Q: What are the two sequences?

A: The target is a phospholipase/carboxylesterase/thioesterase domain-containing protein from Acidihalobacter: MPPDTLDCLENGARTPRHTLVWLHGLGADGHDLSTFAGLLLPEMSGVLRQVFPHAPYRHIALWGGETRAWYGFDSLEFGTSEHAADIDESVALIREVLERERRMLPPDGRLILGGFSQGGVIALAAGLAGDIRIDGIVALSTYLWGEVPDKHHALPVFMAHGTDDPVIPLALARSSVGRLRQAGIDVDWSEYPMQHQICDTEMVDLARWLRARLVAPPEPSTGG

The starting design is a 94-residue minibinder: MDDRELKLLAVRFSLFRIIFIFSLMKILEKAKDDPEEYKDELDKLKKKYENKRDKMASEFEFDTPEEKKIYKELVKKQKEKFEKIYETFKKILK

In silico complex, binder last:
Amino acid sequence: MPPDTLDCLENGARTPRHTLVWLHGLGADGHDLSTFAGLLLPEMSGVLRQVFPHAPYRHIALWGGETRAWYGFDSLEFGTSEHAADIDESVALIREVLERERRMLPPDGRLILGGFSQGGVIALAAGLAGDIRIDGIVALSTYLWGEVPDKHHALPVFMAHGTDDPVIPLALARSSVGRLRQAGIDVDWSEYPMQHQICDTEMVDLARWLRARLVAPPEPSTGG
Amino acid sequence: MDDRELKLLAVRFSLFRIIFIFSLMKILEKAKDDPEEYKDELDKLKKKYENKRDKMASEFEFDTPEEKKIYKELVKKQKEKFEKIYETFKKILK
Repeated sequence: MPPDTLDCLENGARTPRHTLVWLHGLGADGHDLSTFAGLLLPEMSGVLRQVFPHAPYRHIALWGGETRAWYGFDSLEFGTSEHAADIDESVALIREVLERERRMLPPDGRLILGGFSQGGVIALAAGLAGDIRIDGIVALSTYLWGEVPDKHHALPVFMAHGTDDPVIPLALARSSVGRLRQAGIDVDWSEYPMQHQICDTEMVDLARWLRARLVAPPEPSTGG
Repeated sequence: MDDRELKLLAVRFSLFRIIFIFSLMKILEKAKDDPEEYKDELDKLKKKYENKRDKMASEFEFDTPEEKKIYKELVKKQKEKFEKIYETFKKILK
């Protein structure tokens, strides 16, 4: 048993064909995303496992104490003040979750890593590292921290953002999409008239994107 | 209103709370040297979010007492979480 395993909320099939892992935002826990995730693909409940790791507690000065957080930061100008050591630690913790989940899936099973806000940063960082084979990334209301690794899997990525997001500026999200595409990543990008949130249209589009990844015709050759 | 709509509303409230938290953090960042000056800004922010919450709640109509009860409990829980967060930030300012 690895000593630093995250606590996770787990839902769905006991013998899954596919697994989704969902990373919550600052100050939340896995419970906040479990309701959202349960609404996406109700028709797949018999074959789909969903996993919601709880971030460790961290002291966040601007929060005034301890809260669940994937990483700390010194200011609200995101992209510059994030604590890189915390991001590295959280990426390592999520790698352990992904490795565990991969082992439970059949060889042709699909594993997708998703996240919202702060959890989206970790989903991109961990998913693009290439250490564990995954089959897609969902990055919602978020941004790309750091650089895209030189060697990475060509992964499909779904990214979405609110045009009126007062927490993560749209410009930062758009810049992140541009940097990912310049690195050769296949990003399915959408903007919605909303704030820092997930809207109904976004859920429909995300469910469609997920169905294409999970119930697609017999796999193309292993495209790693 | 059906069960799916109630769950979607719960998701909306949860995500809306995150915007409130970040607005509070912005006030703290600005008020590093003069906490008394932003006390009014905190009160205005709290009132702004209470008004948005009440407007959201008033947009729903229920035909069954059970649906109305579930919705009222959801709103009550969100009010309690909102107040707890607000009080935490007030303590930081002391």

Q: What is the site like?

A: It is largely hydrophobic. The binder's first helix runs from target Thr35 and Leu39, past Asp32, Phe116 and His196, to Leu62, Trp63 and Leu76. Its third helix meets target Trp63 and Gly64. All structures and outcomes here are computed predictions, untested by experiment.

Q: What does Ile92Leu do to the binder?

A: It is predicted to be harmless, with no gain. Either isomer rests against target Gly64, so the starting design stays.

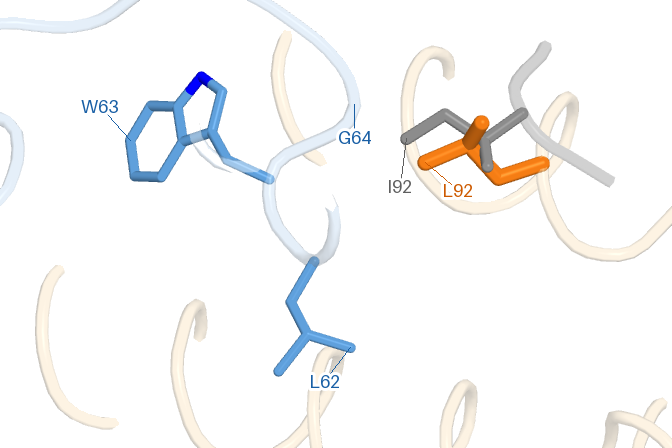
Ile92Leu near target Leu62, Trp63 and Gly64, with the old side chain gray, the new one orange and target residues blue. The close-ups each come from a single predicted structure, whose polar contacts are dashed; the text goes by what most predictions agree on, which may be fewer bonds.

Q: And Val11Tyr + Ile21Met?

A: This variant scores level with the start and is set aside. Tyr11 keeps target Phe36 and trades Thr35 for Ile198, while Met21 takes over the contact with target Trp63.

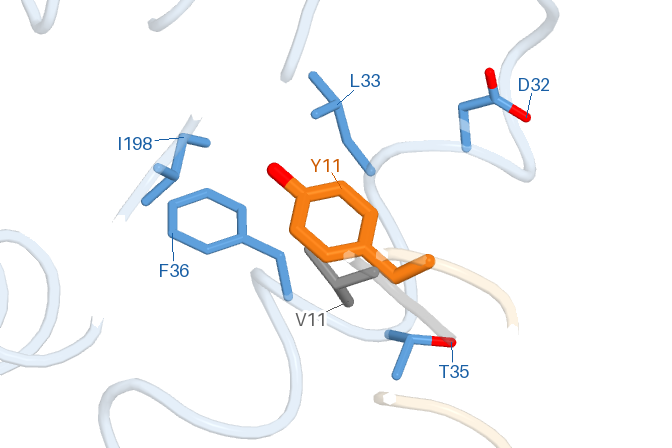
Val11Tyr with target Asp32, Leu33, Thr35, Phe36 and Ile198.

Q: What about Ile85Arg?

A: It brings a large predicted gain and becomes the best design so far. Ile85 has no stable contact, whereas arginine lies against target Trp63 and hydrogen-bonds to its backbone. A long chain with a donor at its tip can do both jobs, which apparently outweighs losses elsewhere, including binder Arg17's salt bridge to target Asp32.

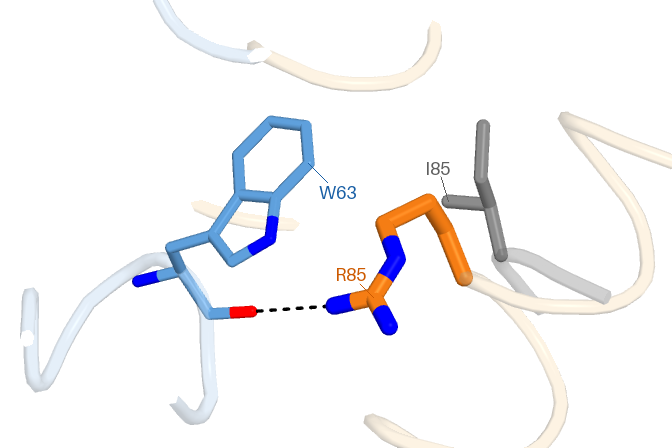
Ile85Arg beside target Trp63.

Q: How does Ile18Met + Lys94Gln fare?

A: The pair is predicted to improve binding and is carried forward. Ile18 by now only grazes target His196, while flexible methionine reaches target Trp63. Position 94 stays off the interface, so Met18 is the likelier cause, though neither is tried alone.

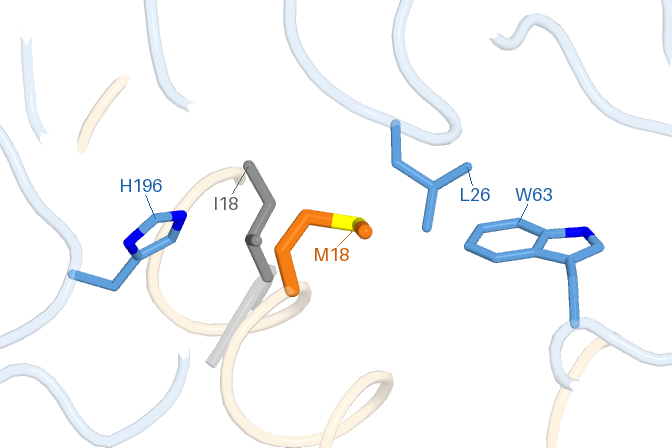
Ile18Met with target Leu26, Trp63 and His196.

Q: What happens with Arg4Val + Ile21Val + Met25Val?

A: It scores far below the best design so far. Val4 and Val21 keep their partners, target Leu39 and Trp63, but Val25 loses target Leu26 and Phe73. Valine may be too short for that hydrophobic cluster, although the three effects cannot be separated.

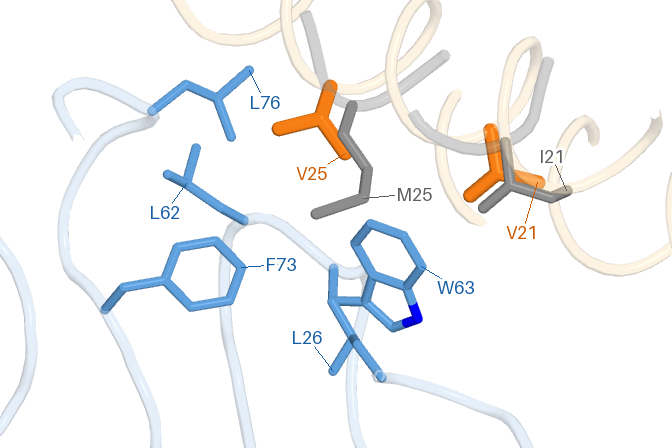
Met25Val and Ile21Val with target Leu26, Leu62, Trp63, Phe73 and Leu76.

Q: And Val11Tyr + Phe89Asn?

A: The predicted loss is large. Tyr11 leaves target Thr35 for Asp32, Leu33, Phe36 and Ile198, while Asn89 scarcely reaches target Trp63, which the phenyl ring had covered. Tyr11 was tolerated in an earlier pairing, so suspicion falls on losing that ring.

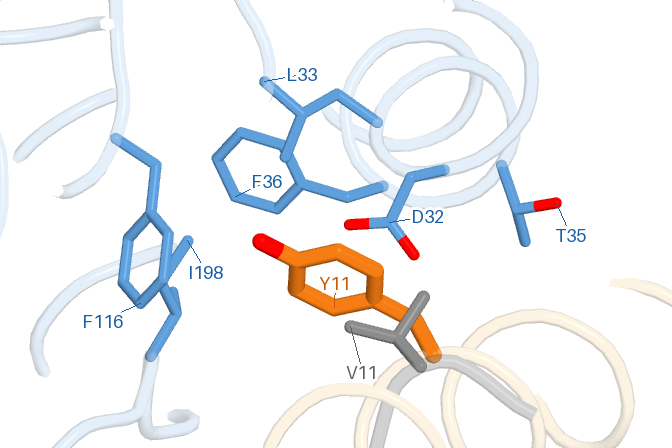
Val11Tyr with target Asp32, Leu33, Thr35, Phe36, Phe116 and Ile198.

Q: What does Met25Tyr + Lys26Leu do?

A: It is predicted to impair binding severely. Met25 normally nestles among target Leu26, Leu62, Trp63, Phe73 and Leu76, with Lys26 also on Leu76. The variant cannot be placed reliably on the target, so a misfit of the rigid tyrosine ring is only a guess.

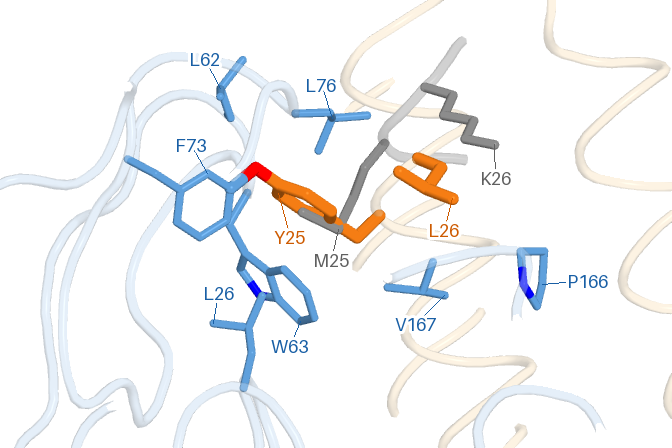
Met25Tyr and Lys26Leu with target Leu26, Leu62, Trp63, Phe73, Leu76, Pro166 and Val167.

Q: How about Phe82Ile?

A: It comes out far behind in the prediction. Neither side chain has a lasting target contact, but binder Met18 loses target Trp63, even as Arg17 regains its salt bridge. Perhaps Phe82 supports the binder's own helix packing.

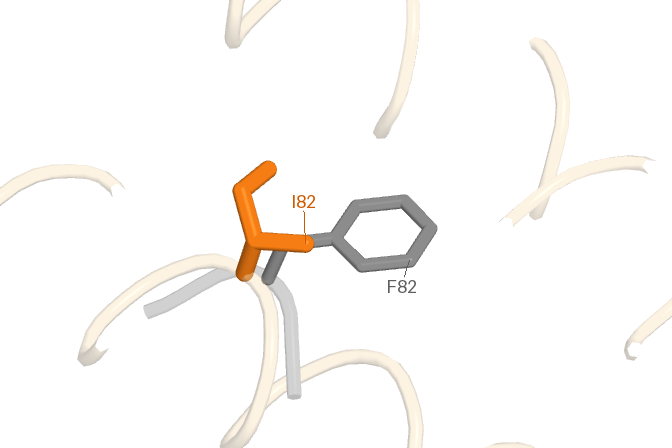
Phe82Ile, with no target residue close enough to draw.

Q: And Ile19Asn + Lys26Met?

A: Together they are predicted to be very harmful. Ile19 sits against target Gln195 and His196, which the polar asparagine only brushes. Met26 keeps target Leu76 and adds Pro166 and Val167, yet binder Tyr-free neighbour Phe22 loses target Phe78. Weaker packing at 19 is a plausible cause, though it is not isolated.

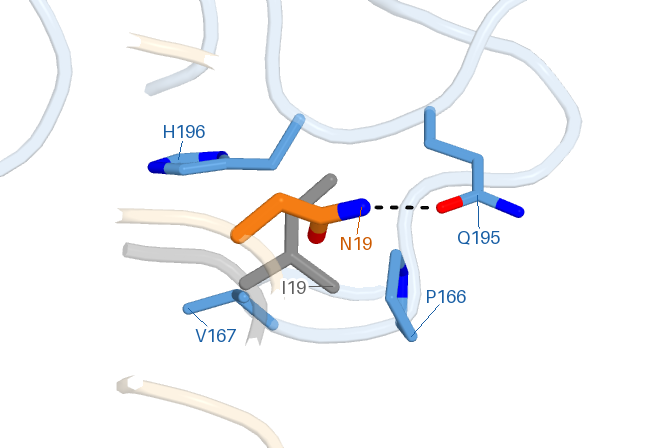
Ile19Asn with target Pro166, Val167, Gln195 and His196.

Q: What does Glu29Pro do?

A: It causes a large predicted loss. Glutamate touches target Leu62 and Leu76 and hydrogen-bonds to Ser75 and the Leu76 backbone. Proline retains only Leu62, so the missing bonds probably matter, and it may also distort the helix.

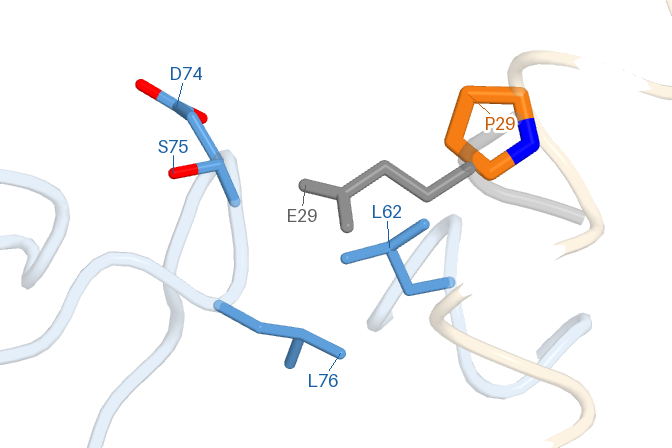
Glu29Pro with target Leu62, Asp74, Ser75 and Leu76.

Q: And Ile21Val + Glu29Asn?

A: This scores far below the best design so far. Val21 still meets target Trp63, but Asn29, like proline, keeps only target Leu62. Polarity without glutamate's reach and charge seems insufficient, though Val21 may contribute to the loss.

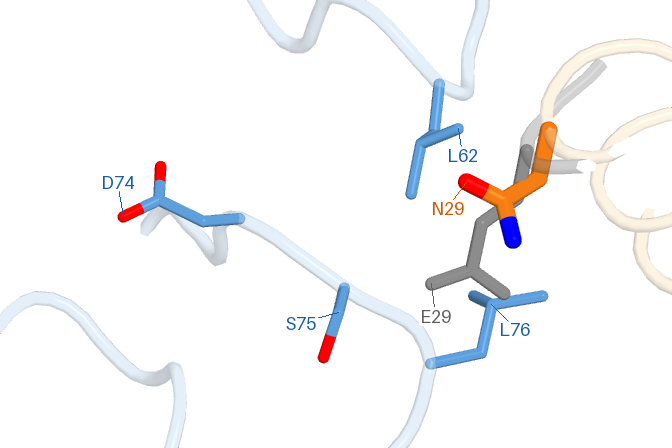
Glu29Asn with target Leu62, Asp74, Ser75 and Leu76.

Q: What about Leu8Val + Ile92Ser?

A: The variant falls far behind in the prediction. Leu8 bridges target Leu39 and Met203, whereas valine only skims Leu39 and Asp200. Ser92 nearly loses target Gly64. Both substitutions remove hydrophobic bulk, and either could be responsible.

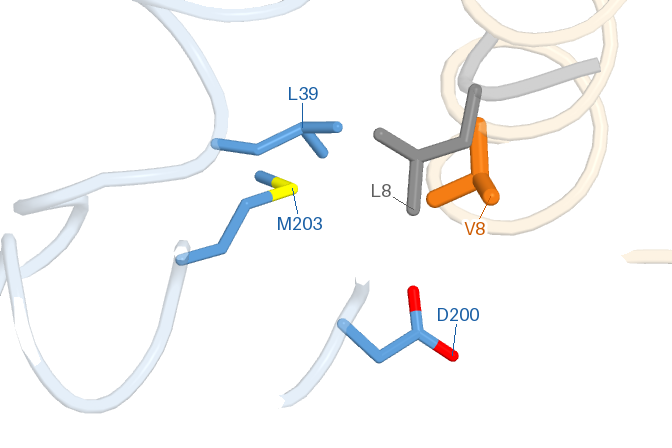
Leu8Val with target Leu39, Asp200 and Met203.

Q: How does Ser14Gln + Leu15Phe + Phe22Tyr fare?

A: It comes out ahead in the prediction and becomes the best design so far. Ser14 has become marginal at target Asp32, while the longer glutamine lies against it and hydrogen-bonds to its backbone. Phe15 offers a larger surface to the same target Phe116, Gln197 and Ile198. Tyr22 keeps target Phe78 and Val167, exchanging Leu76 and Pro166 for Leu26. The credit belongs to the set, which gains even though binder Met18 leaves target Trp63.

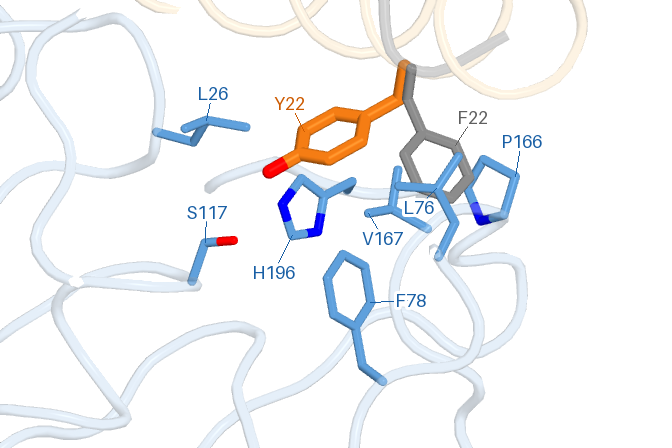
Phe22Tyr with target Leu26, Leu76, Phe78, Ser117, Pro166, Val167 and His196.

Q: And Leu28Tyr + Lys32Gly?

A: Predicted binding is about unchanged, so the pair is not kept. Tyrosine meets target Leu62 just as leucine does, and binder position 32 has no stable contact either way.

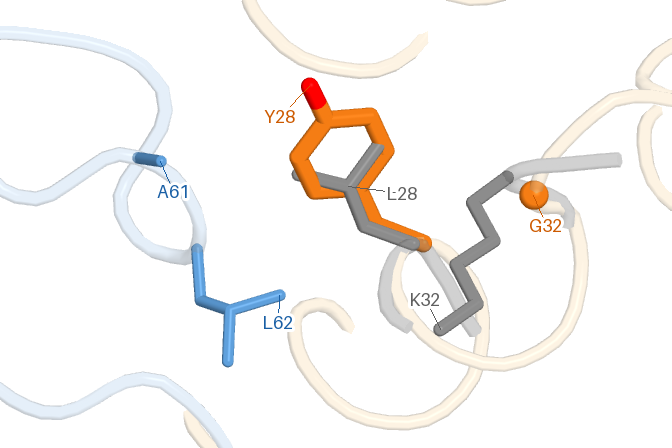
Leu28Tyr and Lys32Gly with target Ala61 and Leu62.

Q: What about Ile19Arg + Met56Ile + Ile92Met?

A: This is a predicted loss. Arg19 keeps target Gln195 but loses His196, Met92 sits more firmly on target Gly64, and position 56 is off the interface. As with asparagine, a polar residue at 19 may pack less well, but other substitutions again accompany it.

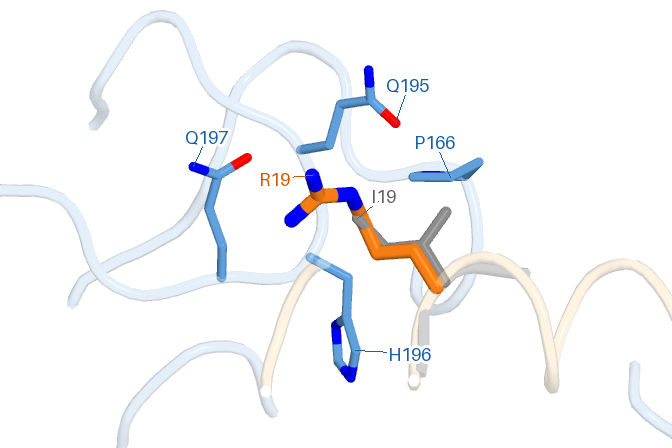
Ile19Arg with target Pro166, Gln195, His196 and Gln197.

Q: And Lys32Gly + Phe62Ala + Thr64Ser?

A: It scores below the best design so far. None of these binder positions holds a target contact before or after, so the interface offers no explanation.

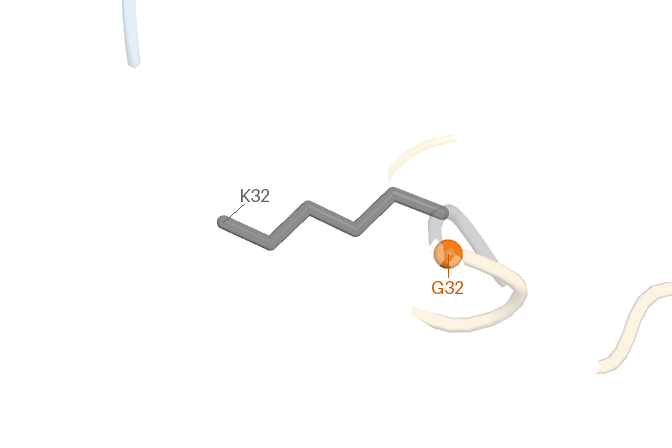
Lys32Gly, with no target residue close enough to draw.

Q: What does Lys39His + Tyr49Phe do?

A: It is predicted to impair binding. Both lie in the binder's second helix, off the interface, yet Gln14 loses its hydrogen bond to target Asp32, Glu29 loses its bond to target Ser75, and Thr88 leaves target Gly64. A shift in the helical bundle could be responsible.

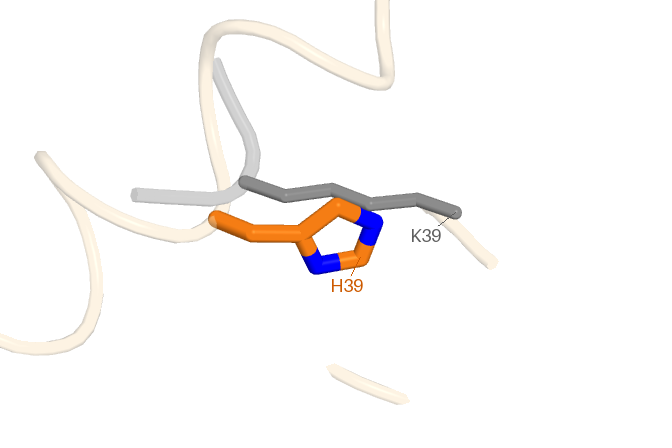
Lys39His, with no target residue close enough to draw.

Q: Which design is best overall?

A: The one carrying Ser14Gln + Leu15Phe + Ile18Met + Phe22Tyr + Ile85Arg + Lys94Gln, which scores far above the start and has a confidently predicted interface: MDDRELKLLAVRFQFFRMIFIYSLMKILEKAKDDPEEYKDELDKLKKKYENKRDKMASEFEFDTPEEKKIYKELVKKQKEKFEKRYETFKKILQ

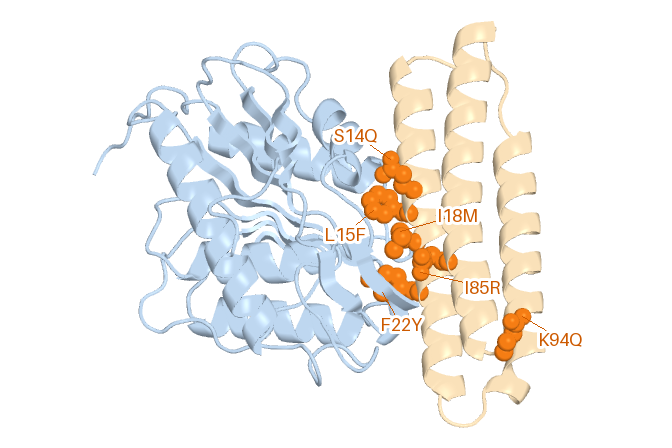
The final complex, with the target pale blue, the binder pale orange and side chains that differ from the start as orange spheres.

Q: What does this target want from a binder?

A: The predictions favor a hydrophobic first helix with well-placed polar anchors. That means Leu8 against target Leu39 and Met203, Ile19 against target Gln195 and His196, and flexible Met25 in the cluster around target Leu62, Phe73 and Leu76. Aromatics at 15 and 22 are favored as a set with Gln14, which bonds to the backbone of target Asp32. Glu29 holds target Ser75 and Leu76. From the third helix, target Trp63 is best served by Arg85, the only gain traced to a single substitution, alongside Phe89.

The predictions disfavor proline at 29 and isoleucine at 82. With less certainty, because the substitutions come in groups, they argue against shortening 8, 25 or 29, a bulky ring at 25, and polar residues at 19 or 89. Positions 11, 28 and 92 can accept some other largely hydrophobic side chains, but residues away from the interface should not be assumed free to change.